Engineer: The binder covers a patch of helices and neighbouring loop on a low molecular weight phosphatase family protein from Pumilibacter.

Target sequence: MAKKRVESKPKKKIVFVCTGNTCRSPMAEFLFRYILSKKRKLSLYDVSSAGLSADEGSPITENAALALKKLGVSVRKKHFSKQLTEKAAQEADLIVCMTAAHASALRQFGAKVKSVGELTGGPDVPDPYGGDLNVYIKTAEYLMYACEDVFAAAQALSDCE

Starting binder: MTERERLEALARLLRTIFPEEELEGIEREAADAGTFEEEHRVFRRLRALTAEHLAKEPDGAERFAEYRRLMYEMVRDGADRRFIRRVLGEQ

Folding the sequences together gives this model.
């Protein structure tokens, strides 16, 4: 009989949220994984993204993927849009919303719901949808910078034991 | 507020936080950054040093919030790559 492995500690669950889960929140997901990898912390977190009104099964948009590649972020893992479920929201340790409006829509889930603007002190993440590649690159650049403050918030989850 | 006004405000803020020689060192790092990854590294270093300096001040939290707001507005508004170099080199 195979040796039974002792379970590891559960990862902290970080969920990025936008409306459709094809542009901003998957870019944030890939960028945050990239940042965690560079910090040698990727194994501590379960990073995902979802939409408030997703048309499920849609891939990340071409311009969002190109913007990530332009920033040197590998887009190896396929992304398909998914609706944020109540269960996923309840299980998340931190929900990072692209805008204050997204965060307001999720206020029932309490203090773990933060907007990027709340975490950074800066503006909401602009919606690049319908824009050219340059608009997507600027959005991805903003998200890459914002991930420093997202990481500070995520790290605080581990410190609150 | 225009992009130029934000650059000037941020430059003035940093000069009240950092000794001149330390800012000149960070400016050289920013000038040498040729890729986005290198510019992001300068951003992270500047953020960390700013937080460290301001942690020693009684109004540090408010001033760090102002720093972050100005920086993120510059990034959001589509400032040229190398905007950190421009901020530090303006004055």
């Amino acid at each position: 009989m195979a040796k039974k492995r002792v379970e590891s500690k559960p990862k902290k669950k970080i969920v990025f949220v936008c409306t459709g889960n094809t542009c901003r929140s998957p870019m944030a997901e890939f960028l945050f994984r990239y940042i965690l990898s560079k910090k040698r912390k990727l194994s501590l977190y379960d990073v995902s993204s979802a939409g408030l009104s997703a048309d499920e099964g849609s891939p990340i948009t071409e311009n969002a993927a190109l913007a990530l590649k332009k920033l040197g972020v590998s887009v190896r893992k396929k992304h398909f849009s998914k609706q944020l479920t109540e269960k996923a929201a309840q299980e998340a340790d931190l929900i990072v919303c692209m805008t204050a409006a997204h965060a307001s829509a999720l206020r029932q889930f309490g203090a773990k719901v933060k907007s990027v603007g709340e975490l950074t002190g800066g503006p909401d993440v602009p919606d690049p949808y319908g824009g050219d590649l340059n608009v997507y690159i600027k959005t991805a650049e903003y998200l890459m910078y914002a991930c420093e403050d997202v990481f500070a918030a995520a790290q605080a989850l581990s410190d609150c034991e | 507020m225009t992009e130029r006004e934000r650059l000037e405000a941020l430059a003035r803020l940093l000069r009240t936080i950092f000794p001149e020689e330390e800012l000149e060192g960070i400016e050289r790092e920013a000038a040498d950054a040729g890729t986005f990854e290198e510019e992001h590294r300068v951003f992270r270093r500047l953020r960390a040093l700013t937080a460290e300096h301001l942690a020693k001040e009684p109004d540090g939290a408010e001033r760090f919030a102002e720093y972050r707001r100005l920086m993120y507005e510059m990034v959001r508004d589509g400032a040229d790559r190398r905007f950190i170099r421009r901020v530090l080199g303006e004055q």

What does that surface offer?

Analyst: The target presents Y142, M144 and Y145 among acidic E141, E148 and D149, with a loop around P123 alongside. The minibinder meets them with its third and fourth helices. Structures and binding outcomes alike are a model's predictions, not measurements.

Engineer: The first trial is R69F+R81I. Binder R69 rests on target G121, and binder R81 grazes target E141. Gain, loss or neutral?

Analyst: A predicted loss. F69 only skims G121, and I81 has no lasting contact. Removing two positive charges near an acidic surface may hurt, but their effects can't be separated.

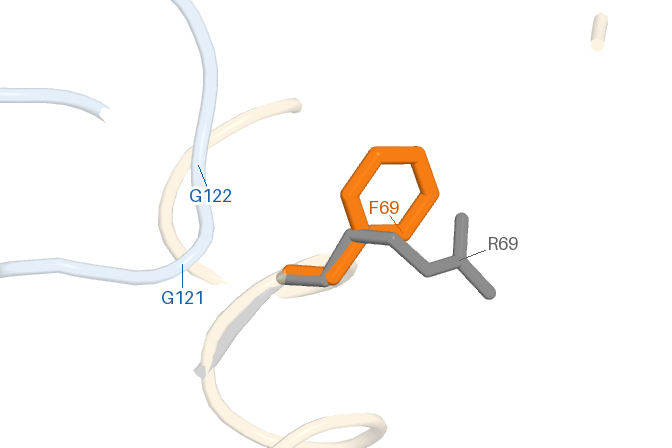
R69F near target G121 and G122, with the old side chain gray, the new one orange and target residues blue. The close-ups each come from a single predicted structure, whose polar contacts are dashed; only those that persist from model to model count as bonds in the text.

Engineer: Back on the starting design, E39 brushes target Y145, while R44 forms a salt bridge with target E148 but lies near target K39. Could E39Y+R44M tighten the hold?

Analyst: Yes, a tighter hold is predicted, making this the best design so far. Y39 still only brushes Y145, M44 lies against E148, and binder E37 gains a hydrogen bond to target Y34. Relieving charge repulsion may outweigh the lost bridge, though either change could be responsible.

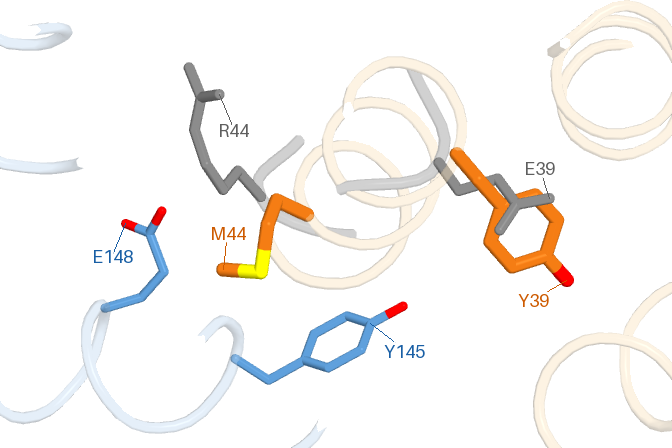
R44M and E39Y with target Y145 and E148.

Engineer: R47, on the third helix, forms a salt bridge with target D149. Does binding get better or worse with R47E?

Analyst: Much worse, most likely. The model finds no reliable placement for the binder. An attractive charge pair presumably becomes two repelling carboxylates.

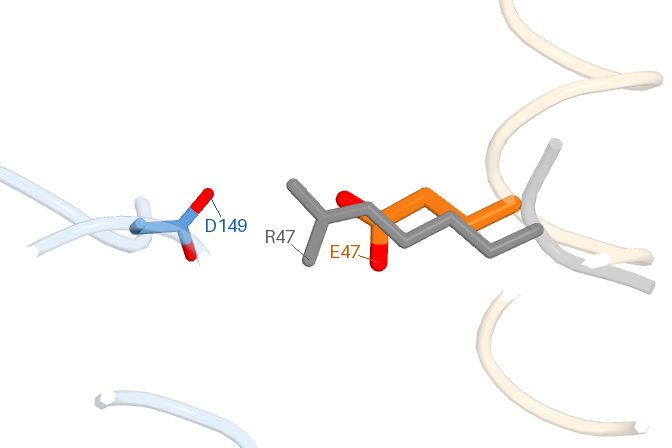
R47E with target D149.

Engineer: F36 nestles against target L71, E141, M144 and Y145, and R47 pairs with D149. Is F36L+R47E bad news?

Analyst: Yes, predicted binding suffers badly, with no dependable complex. R47E does that alone, so this reveals little about leucine at 36.

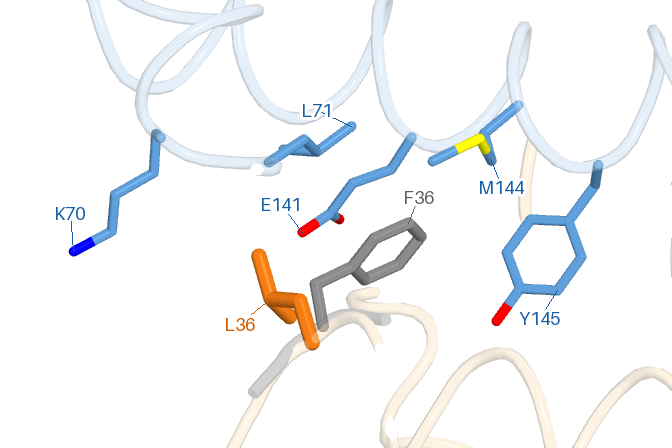
F36L, laid onto the earlier design's pose, with target K70, L71, E141, M144 and Y145.

Engineer: Binder M71, on the fourth helix, makes no consistent target contact. How would you label M71F?

Analyst: A predicted gain, and it is kept. F71 reaches target Y145, as does binder M44, although binder H40 loses a hydrogen bond to E148. The rigid ring probably helps enclose the tyrosine.

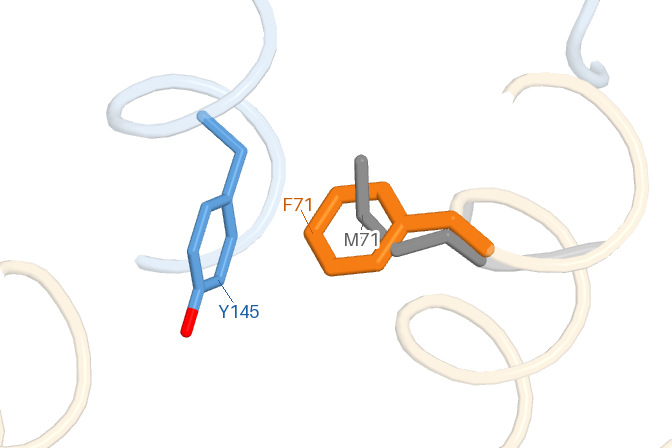
M71F with target Y145.

Engineer: R68 hydrogen-bonds to the backbone of target L119 and T120 and pairs with D149, while F71 touches Y145. Could R68K+F71N strengthen the grip?

Analyst: No, the modelled grip is far looser. K68 keeps the salt bridge but loses the backbone bonds, and small, polar N71 leaves Y145. Binder R69 settles against target G121. Either lost interaction might matter.

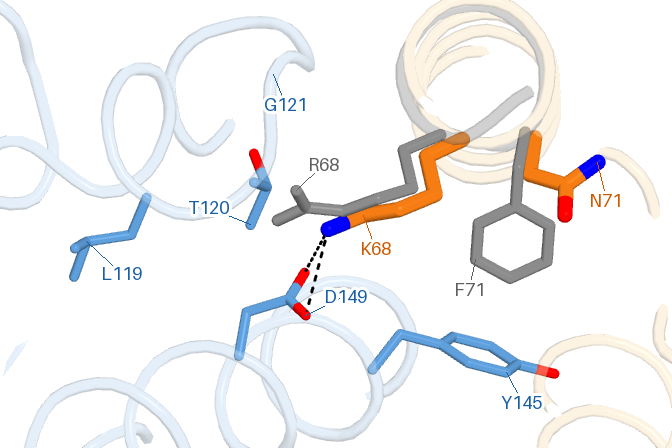
R68K and F71N with target L119, T120, G121, Y145 and D149.

Engineer: Y39 just skims target Y145, and R68 holds L119, T120 and D149. Better or worse with Y39L+R68Y?

Analyst: Far worse, by prediction, with no trustworthy arrangement. Tyrosine cannot supply the positive charge facing D149, a plausible cause, though Y39L may contribute.

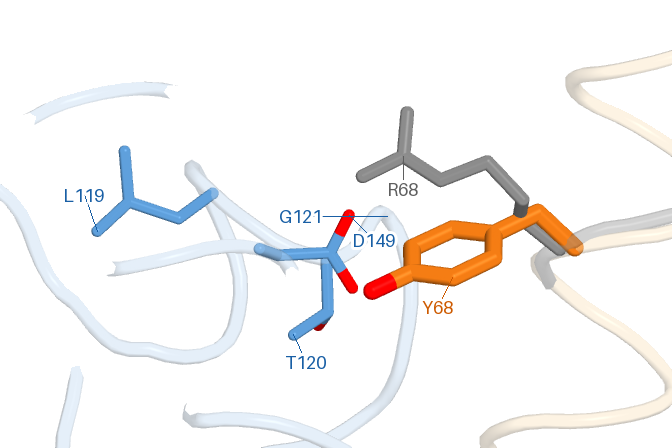
R68Y, laid onto the earlier design's pose, with target L119, T120, G121 and D149.

Engineer: H40, on the third helix, sits against target M144 and Y145. Is H40L trouble for binding?

Analyst: Yes, computed binding drops sharply, and the binder's position becomes uncertain. Histidine's flat, polar ring may suit this spot beside acidic E148 in a way that branched, nonpolar leucine cannot.

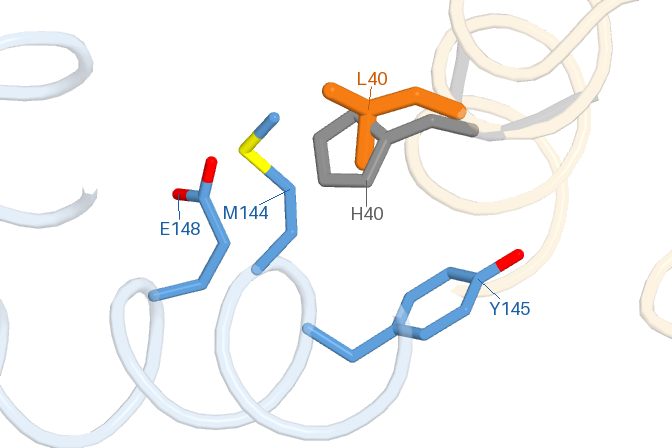
H40L, laid onto the earlier design's pose, with target M144, Y145 and E148.

Engineer: Y72 contacts target T120, G122, Y142, Y145 and A146, and hydrogen-bonds to D149 and the Y145 backbone. R81 now pairs with target E141. Is Y72T+R81N a gain, a loss or neutral?

Analyst: A large predicted loss, without a convincing complex. Threonine is probably too short to fill the tyrosine's place, and asparagine also removes the charge at 81.

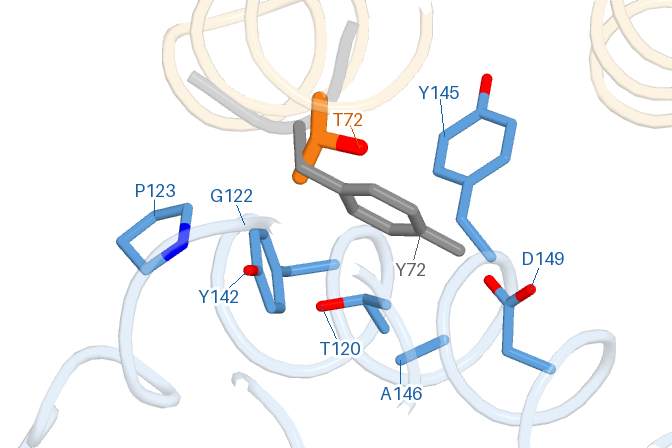
Y72T, laid onto the earlier design's pose, with target T120, G122, P123, Y142, Y145, A146 and D149.

Engineer: F71 leans on target Y145, and Y72 makes those same contacts and hydrogen bonds. Could F71Y+Y72L hold tighter?

Analyst: No, a much looser hold is expected, and no placement is credible. Leucine lacks the ring and hydroxyl, which seems the likelier problem, but Y71 isn't tested alone.

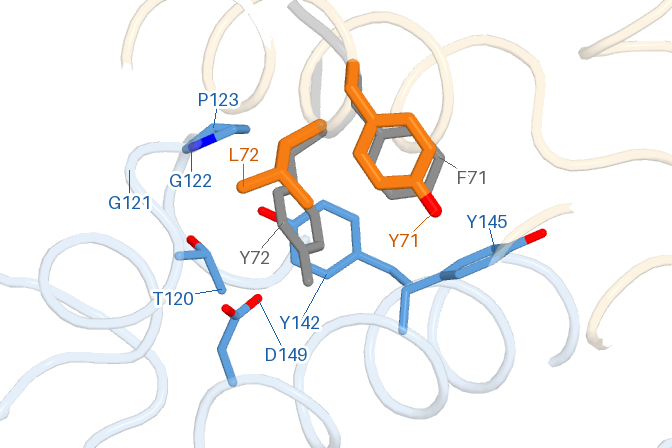
Y72L and F71Y, laid onto the earlier design's pose, with target T120, G121, G122, P123, Y142, Y145 and D149.

Engineer: R68 and Y72 both reach target T120 and D149. Which way does binding go with R68N+Y72I?

Analyst: Steeply down, most likely, and the model cannot settle on a complex. Both of these partners for D149 disappear together, which may leave its charge poorly compensated.

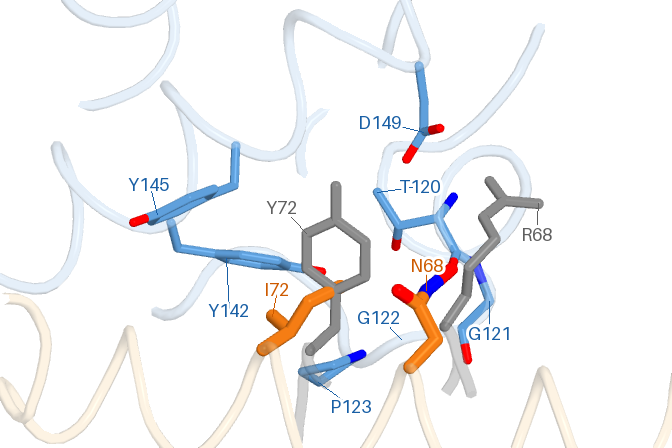
Y72I and R68N with target T120, G121, G122, P123, Y142, Y145 and D149.

Engineer: F36 covers target L71, E141, M144 and Y145, and F71 also meets Y145. Is F36I+F71L bad news?

Analyst: Yes, predicted binding falls heavily, leaving the docking uncertain. Both replacements are hydrophobic, so ring size or shape probably matters at one position or both.

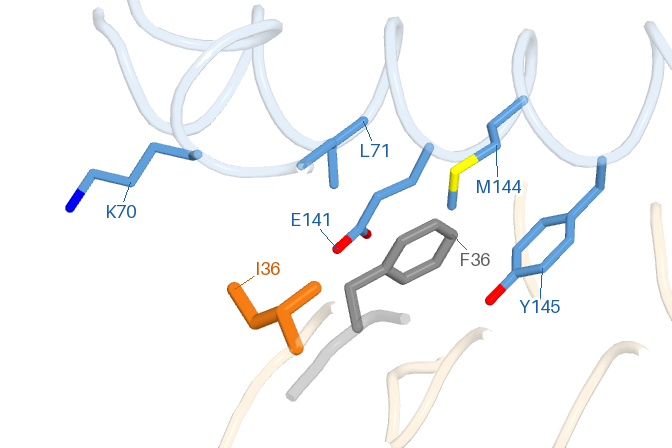
F36I with target K70, L71, E141, M144 and Y145.

Engineer: R68 bonds to the target's L119 and T120 backbone and to D149, while E73 grazes target P123. What label does R68K+E73L get?

Analyst: A predicted gain, and both changes carry forward. K68 retains only the D149 bridge, L73 rests on P123, and binder R47 adds contact with E148. A nonpolar side chain plausibly suits proline better than glutamate does. Since lysine is tolerated here, F71N becomes the likelier cause of the R68K+F71N loss.

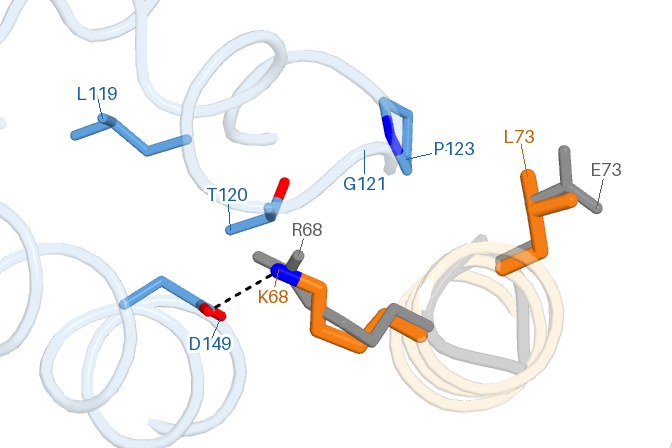
R68K and E73L with target L119, T120, G121, P123 and D149.

Engineer: R47 touches target E148 and pairs with D149. Y72 sits among T120, Y142, Y145 and A146, with its two hydrogen bonds. Could R47K+Y72W tighten things?

Analyst: No, the predicted hold is far weaker. K47 keeps its bridge. W72 touches more of the loop and bonds to the T120 backbone, but loses both original hydrogen bonds. Binder H40 and D80 gain contacts, while K68 loses D149, and L73 and R76 leave P123. The larger ring may displace its neighbours, though R47K could share the blame.

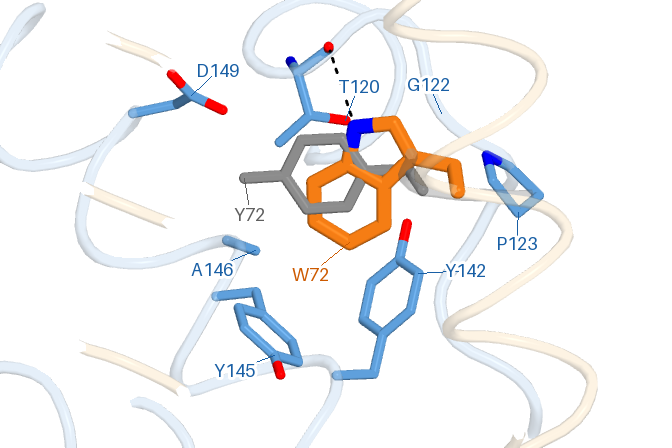
Y72W with target T120, G122, P123, Y142, Y145, A146 and D149.

Engineer: F43 and F71 both press against target Y145. Better or worse with F43L+F71L?

Analyst: Much worse, the model suggests. L43 still touches Y145, but L71 and binder F36 don't, and R81 loses its bridge to E141. The smaller side chains appear to loosen the cluster around the tyrosine.

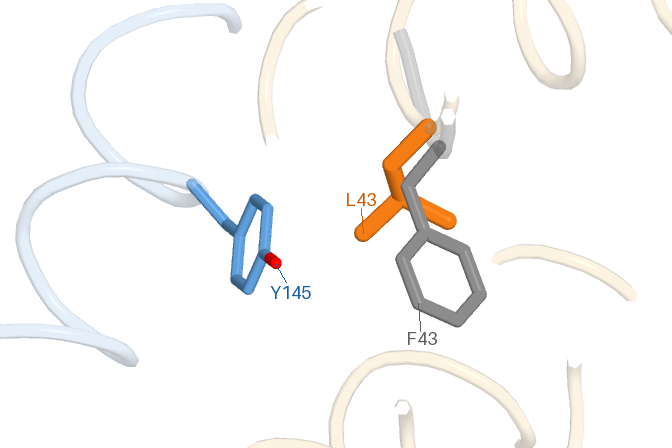
F43L with target Y145.

Engineer: E27, on the second helix, has no regular target contact, and L73 lies on target P123. Is E27L+L73V bad news?

Analyst: No, good news: predicted binding rises, and both are kept. L27 stays off the target, V73 still meets P123, and binder R76 gains target P126, while R81 loses E141. These contacts don't clearly explain the improvement.

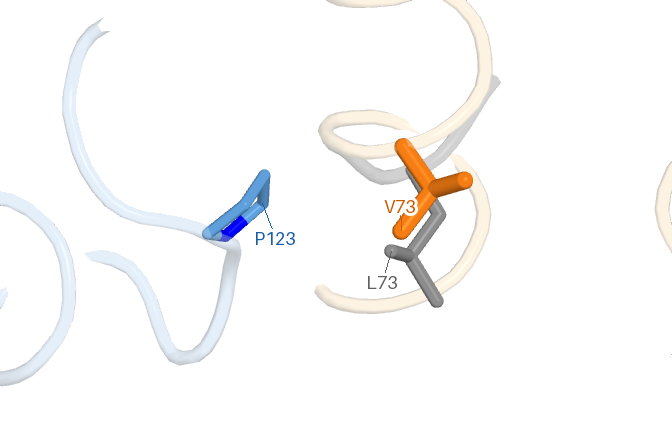
L73V with target P123.

Engineer: Which design is best overall?

Analyst: That last one, predicted to bind far better than the start, with a confidently modelled interface. Relative to the start, it carries E27L+E39Y+R44M+R68K+M71F+E73V.

Final binder: MTERERLEALARLLRTIFPEEELEGILREAADAGTFEEYHRVFMRLRALTAEHLAKEPDGAERFAEYKRLFYVMVRDGADRRFIRRVLGEQ

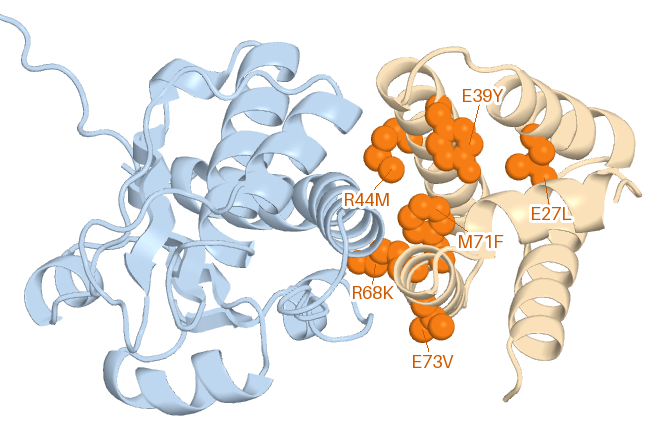
The whole final complex, with the target pale blue, the binder pale orange and side chains that differ from the start as orange spheres.

Engineer: What does this target want from a binder?

Analyst: The predictions favor surrounding target Y145 with rings at binder positions 36, 40, 43 and 71, joined by M44 and V75. The evidence is most direct for H40 and F71, which single changes isolate. They favor tyrosine at 72, supplying both packing and hydrogen bonds, and positive charges at 47 and 68 facing target D149. A modest nonpolar side chain at 73 suits target P123, with binder R76 alongside.

They disfavor an acid at 47, leucine at 40, and swapping the other rings for smaller side chains. Every variant replacing Y72 fares much worse in the model, even with tryptophan, although each also carries a second change.